Shaping a nanobody against CciR

A tyrosine sits within a helical stretch of the Burkholderiaceae protein CciR, offering a binder both a ring to rest against and a hydroxyl for hydrogen bonding. CciR is the target here, and the binder is a nanobody of 125 residues.

Target sequence: MAYLISAQFHFELHRLALVPSRRAAHLLTPRQLECLTWVARGKTSAEIGEILGCSRYTVDYHIEEAMEALNIRSRTAAAVHATVQGIIKP

Starting nanobody: QVQLQESGGGLVQAGGSLRLSCAASGGTVSRYHMGWFRQAPGKEREFVAASLSFTGATYYADSVRGRFTISRDNAKNTVYLEMNSLKPEDTAVYYCAAKRPGGGDMNEFFDADFWGQGTQVTVSS

Predicted starting complex, target first:
């Protein structure tokens, strides 16, 4: 009985994302994580490009790929989701 | 696998307009990032415009922004480049390109997986 309650509690914590899921970070490349982190910090693609030493088009490509991997069609929503899920730490 | 064929090039006077078409076969354009590149004689191939597969977002080189428009017609499996306010500096061979999503992390708009044969655009002054 006690272990069944404990297993249910652990399942609920994981379902609610109270235990950070580092496994979801494997869906994104390091560059995708980096770009999405800067989006979460409120930077434009041009600003991110200047920070990272690449064109704004390269930044937008990585954000698009991250959005596709997360299946989220808004870059702001993707950054919020990644933050809430612990995929990035802005 | 996907084959790309450009058309619509030609000779046009400065200030004029052209619409380039890129018909695809052996694959569906909606599944690829699609782009246009150009190469003038003696110069490196340069990025012109792109349409990303997932969101459909469009991007343009600074030199053409506001004058060129990339678009897709999925029913015709075709990508277009509408070119307005053409300048002699736009004279080049224009190439259609397709890139698989998630296919690596090189400077990806410049490392497309499939290329068309090109169509000549000549803008006279």

The tyrosine is target Y61, and its neighbours include Y57 and the acidic D60, E64, E65 and E68. Numbering runs sequentially along each chain, without an antibody scheme. Each design mutates the best sequence so far, called the working design. All structures and outcomes are computed, and none has been confirmed by experiment.

The first design makes K99->R and P101->R in the nanobody's CDR3 loop, and is predicted to be a better binder. The starting nanobody cannot be placed reliably on CciR, but now R99 lies against target Y61 and hydrogen bonds to it, while R101 forms a salt bridge with target E68. Arginine's reach and charge plausibly suit this surface, though neither mutation can be credited alone. Both enter the working design.

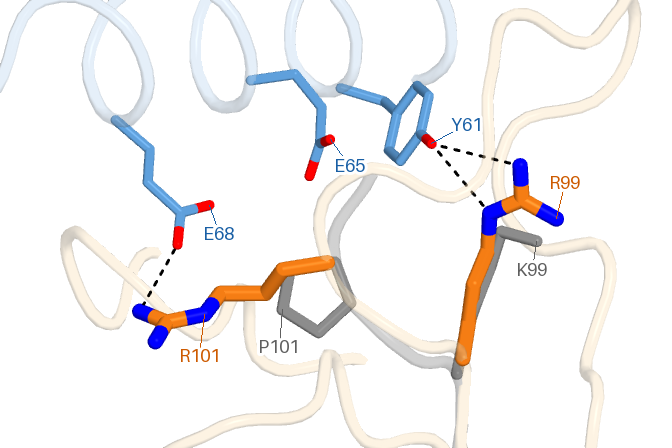
K99->R and P101->R, with old side chains in gray, new ones in orange and target Y61, E65 and E68 in blue. In every panel, a dashed line is a polar contact in that particular model; only those that persist from model to model count as bonds in the text.

Following L52->F in CDR2, the modelled complex is about equally stable. The leucine touches target E64, and the larger ring also reaches D60 and Y61. Elsewhere, binder Y59 and Y60 lose contacts with target Y57, so gains and losses may cancel. L52 stays.

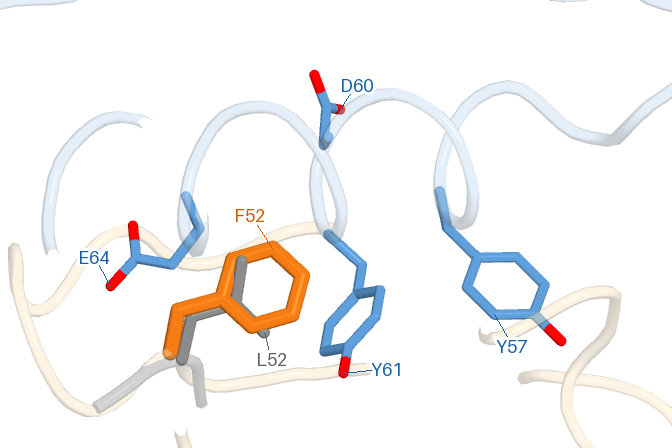
L52->F beside target Y57, D60, Y61 and E64.

The variant with R99->E and G102->N in CDR3 is expected to bind far less tightly than the working design. R99 had engaged target Y61, and the G102 backbone had bonded to target E65, but now the binder's position is uncertain. Glutamate may be repelled by the acidic helix, or the loop may need glycine's flexibility. Neither mutation is kept.

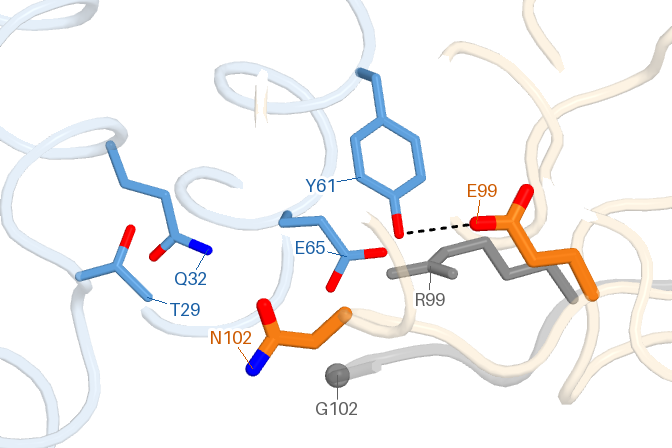
R99->E and G102->N with target T29, Q32, Y61 and E65.

Pairing L52->P in CDR2 with E108->K in CDR3 weakens predicted binding. In the working design L52 rests on target E64 and E108 only grazes target T58, whereas the variant has no dependable placement. Proline could distort CDR2, but the charge reversal may also contribute, and both are discarded.

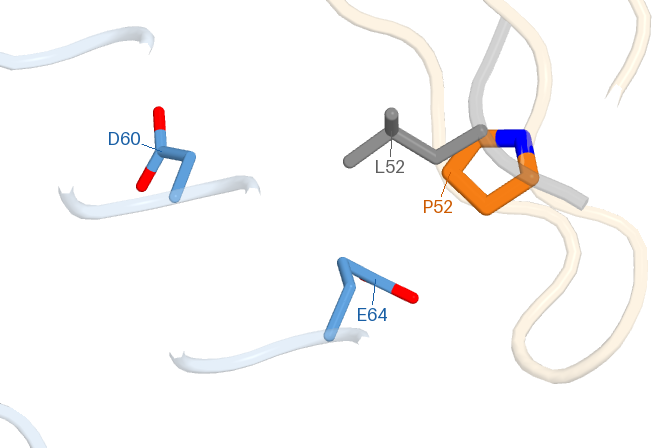
L52->P near target D60 and E64.

L52->T alone yields a binder predicted to grip the target less firmly than the working design. Leucine's contact with target E64 gives way to an unresolved binding arrangement. Since phenylalanine is tolerated, this position seems to need more nonpolar bulk than threonine offers. Leucine remains.

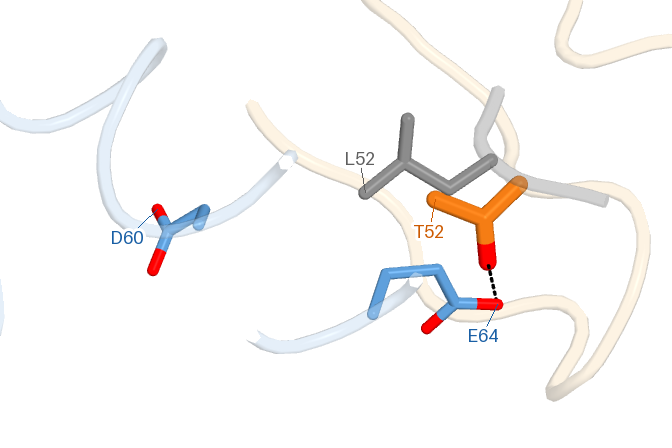
L52->T near target D60 and E64.

The next mutation is F54->L in CDR2, and the computed hold is neither tighter nor looser. Leucine keeps the backbone bond to target E64 and still touches E64, M67 and R73, but gives up E68, N71 and the backbone bond to R73. Binder A50 and L52 gain contact with target Y57. A smaller hydrophobic residue apparently suffices, but with no advantage shown, F54 stays.

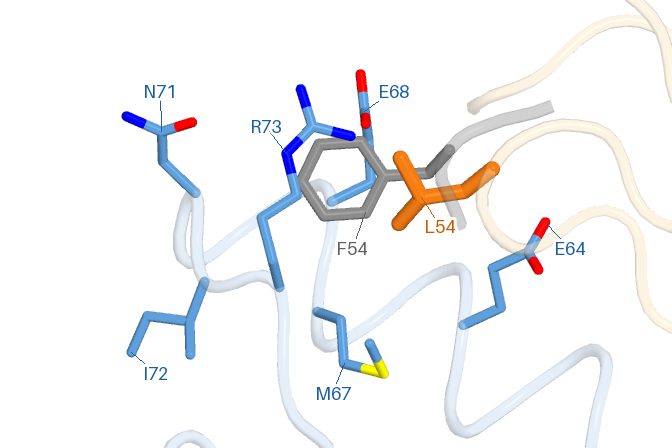
F54->L among target E64, M67, E68, N71, I72 and R73.

A design combining F54->Y with G103->Y in CDR3 is predicted to be a worse binder. F54 had nestled among target residues from E64 to R73, and G103 had skimmed target Y61 and E65. No trustworthy arrangement emerges for the variant, so either the added hydroxyl or the bulk replacing glycine could be responsible. Both are dropped.

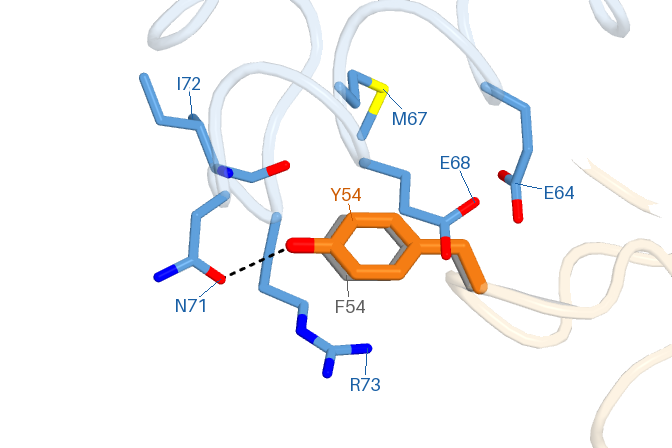
F54->Y with target E64, M67, E68, N71, I72 and R73.

Following Y59->L in CDR2, the modelled complex is more stable. Leucine lies against target Y57 and D60 as tyrosine did, without the hydrogen bond to D60. Farther away, binder D105 gains a bond to the backbone of target R31, while binder M106 loses its backbone bond to target H62. Nonpolar contact may matter more here than the hydroxyl, which must shed water to reach its partner. L59 joins the working design.

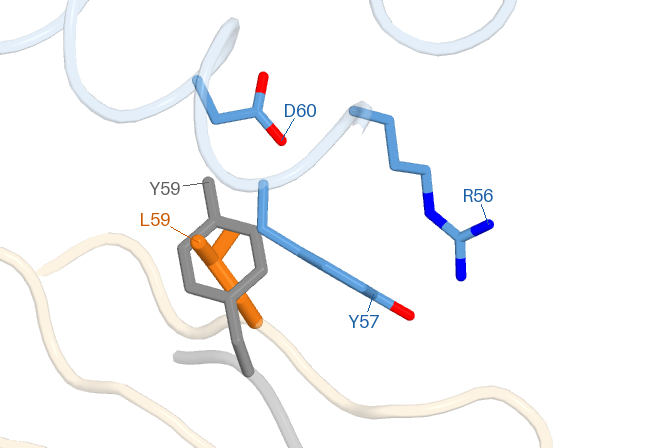
Y59->L beside target R56, Y57 and D60.

The G56->L variant in CDR2 is expected to bind about as well as the working design. Glycine and leucine both merely brush target E64, so the added side chain seems to find nothing useful to cover. G56 is retained.

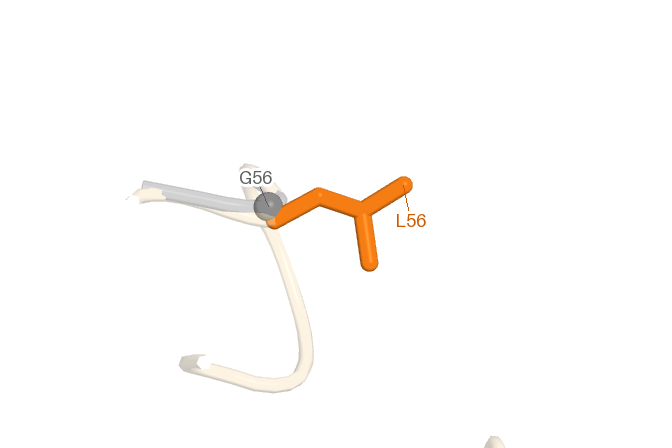
G56->L, with no target residue near enough to draw.

Making L59->Y in CDR2 together with N107->T in CDR3 greatly weakens predicted binding. Tyrosine recovers its bond to target D60, and position 107 stays at the fringe of target T58. However, binder D62 loses its salt bridge to target R56, and binder F54 and T55 lose contact with target I72 and M67, respectively. Undoing a favorable mutation probably explains some of the drop, but threonine's share is unknown. Neither is adopted.

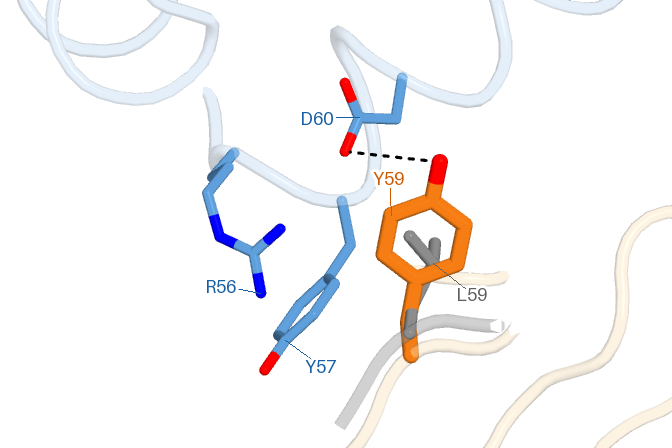
L59->Y beside target R56, Y57 and D60.

F54->Q in CDR2 with F109->D in CDR3 yields a binder predicted to grip far less firmly. F54 had covered the patch around target M67, and F109 had leaned on target Y57 and Y61. With polar groups in their place, the binder finds no convincing position. Lost hydrophobic contact is a likely cause, although the two effects cannot be separated. Both phenylalanines stay.

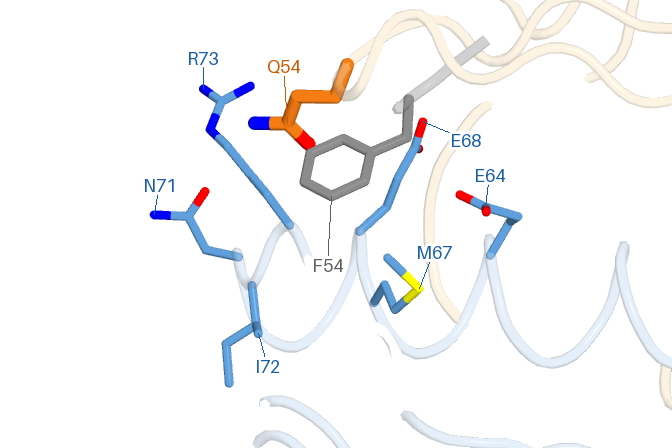
F54->Q with target E64, M67, E68, N71, I72 and R73.

The next mutations are A57->K in CDR2 and N107->D in CDR3, and the computed hold is tighter. Alanine had no lasting contact, whereas lysine forms a salt bridge with target D60, despite lying near the positive target R75. Position 107 remains peripheral, grazing target C54 in place of T58. The salt bridge is the more visible explanation, but neither mutation is tested alone. Both are carried forward.

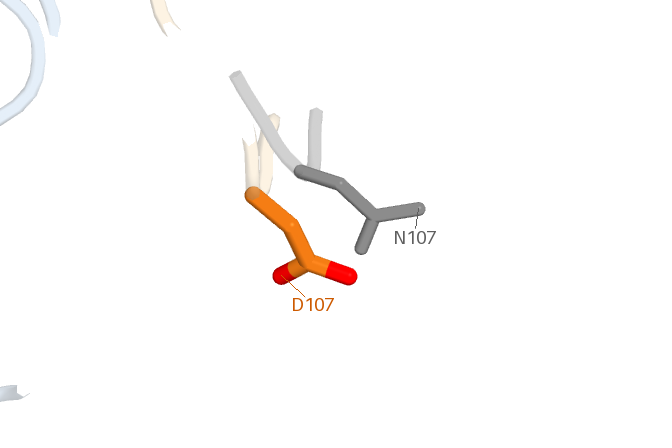
N107->D, with no target residue close enough to show.

A design with H33->I in CDR1 and F54->N in CDR2 is predicted to be a much worse binder. Isoleucine still touches target Y61 but loses histidine's hydrogen bond to E65. Asparagine bonds to target E65, giving up the ring's broad contact from E64 to R73. The whole binder shifts, and its T55 loses hydrogen bonding to target E64, suggesting that one or both original residues help seat it. The pair is rejected.

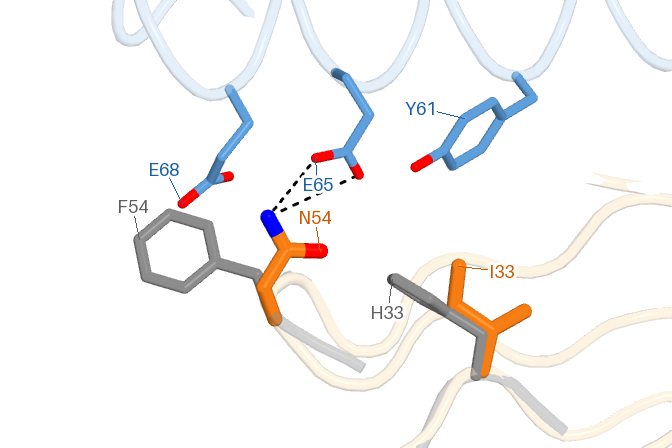
H33->I and F54->N near target Y61, E65 and E68, with the old binder laid onto the new pose.

R101->N in CDR3 improves predicted binding. Asparagine stays against target E68, replacing the salt bridge with a hydrogen bond. A positive charge is evidently not required here, and the shorter side chain may lose less freedom on binding. N101 enters the working design.

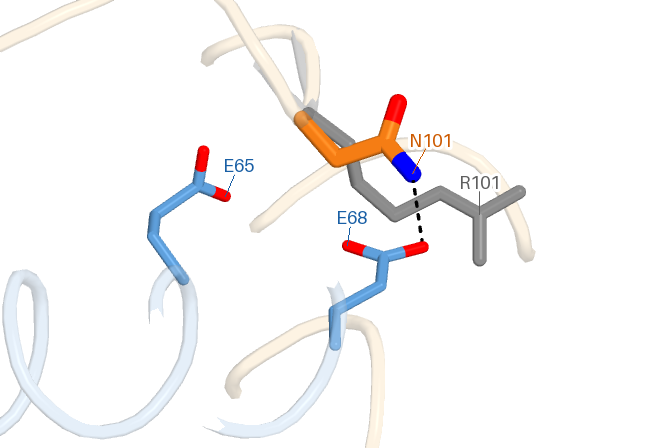
R101->N beside target E65 and E68.

G104->A with F109->L, both in CDR3, yields a binder expected to grip much less firmly. Position 104 loses its backbone bond to target Y61. Leucine keeps contact with target Y57 and the backbone bond to T58, but no longer presses against T58 or Y61. Binder D105 also loses its bonds to target T29 and R31. The loop may depend on glycine's flexibility, the ring's breadth or both, and it is left unchanged.

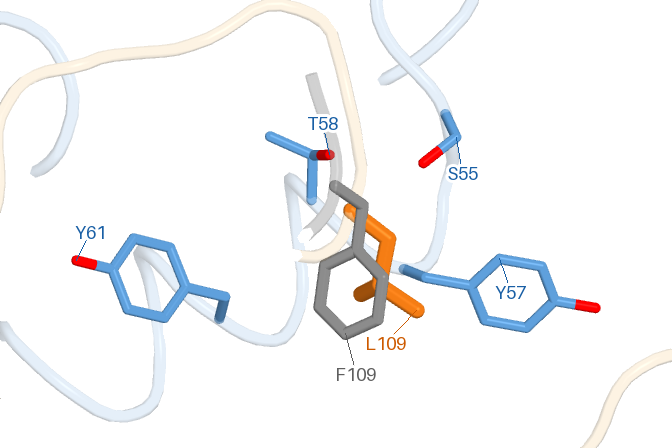
F109->L with target S55, Y57, T58 and Y61.

With D105->E in CDR3, the computed hold is far looser. Aspartate hydrogen bonds to target T29 and the backbone of R31, while glutamate only rests against T29. The backbone bond from binder G104 to target Y61 also disappears. Because the charge is unchanged, the extra methylene probably spoils a closely fitted geometry. D105 stays.

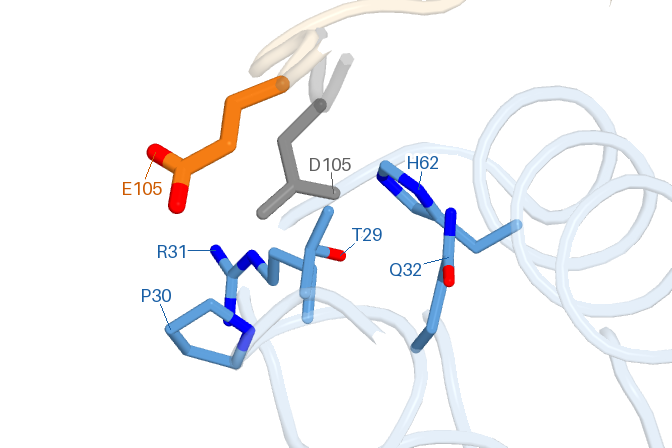
D105->E near target T29, P30, R31, Q32 and H62.

A design with S53->N in CDR2 and D107->E in CDR3 is predicted to be a worse binder. Position 53 goes from skimming target E64 and E68 to skimming only E64, and position 107 loses its faint contact with target C54 and T58. These marginal changes do not explain the result. Neither mutation is kept.

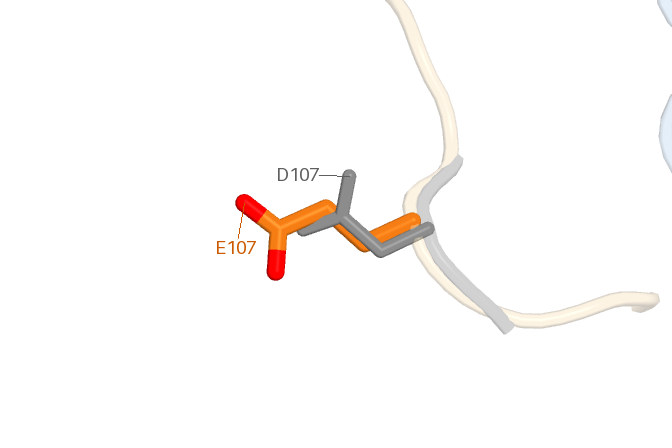
D107->E, with no target residue within drawing range.

Following F109->M in CDR3, the modelled complex is much less stable. Phenylalanine lies against target Y57, T58 and Y61 and bonds to T58 through its backbone, whereas methionine scarcely reaches T58. Hydrophobicity alone thus seems insufficient, and a flat, rigid ring probably fits the target's tyrosines better. F109 is retained.

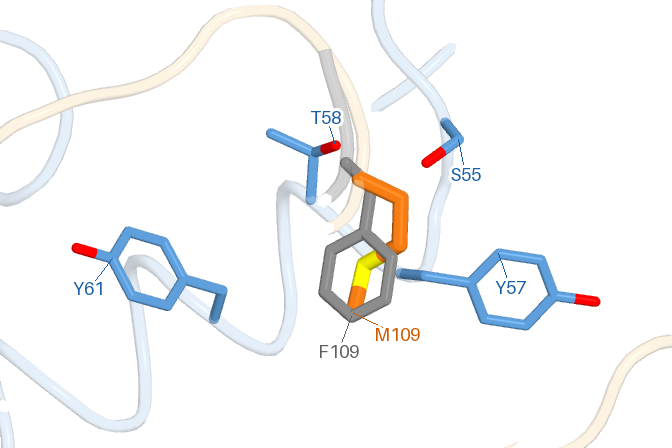
F109->M with target S55, Y57, T58 and Y61.

The best design overall is the one reached with R101->N. It differs from the start by A57->K, Y59->L, K99->R, P101->N and N107->D, and is predicted to bind far better, through a confidently modelled interface.

Final sequence: QVQLQESGGGLVQAGGSLRLSCAASGGTVSRYHMGWFRQAPGKEREFVAASLSFTGKTLYADSVRGRFTISRDNAKNTVYLEMNSLKPEDTAVYYCAARRNGGGDMDEFFDADFWGQGTQVTVSS

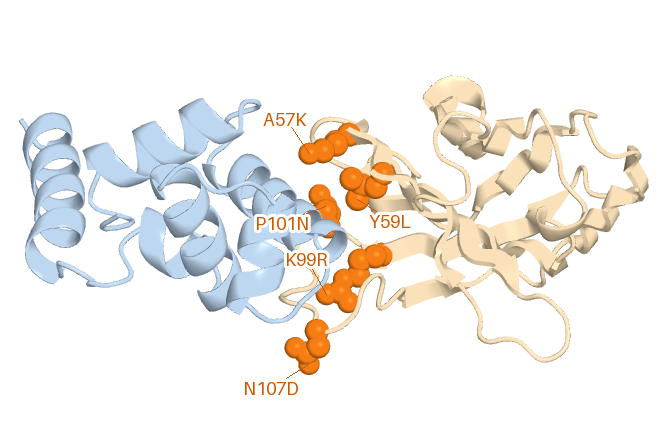
The final complex, with CciR in pale blue, the nanobody in pale orange and side chains that differ from the start as orange spheres.

The predictions favor a binder that surrounds target Y57 and Y61. Binder F109 spans both and appears to need its ring. Binder L59, preferred over tyrosine, joins framework F47 on target Y57, while binder H33, R99 and M106 gather around target Y61. In CDR2, the predictions favor sizeable hydrophobic residues at 52 and 54, against target E64 and the patch around M67, with leucine or phenylalanine acceptable at either.

Around these contacts, the favored polar groups are those of suitable length. Binder position 105 wants aspartate for target T29 and R31, and position 101 does better with asparagine than arginine against target E68. Binder T55 bonds to target E64 and binder K57 pairs with target D60, although K57, like R99, shows its benefit only as part of a double mutation. The clearest things to avoid are threonine at binder position 52, glutamate at 105 and methionine at 109. Paired mutations also argue, less directly, against polar residues at 54, an acid at 99 and replacing the CDR3 glycines at 102 to 104.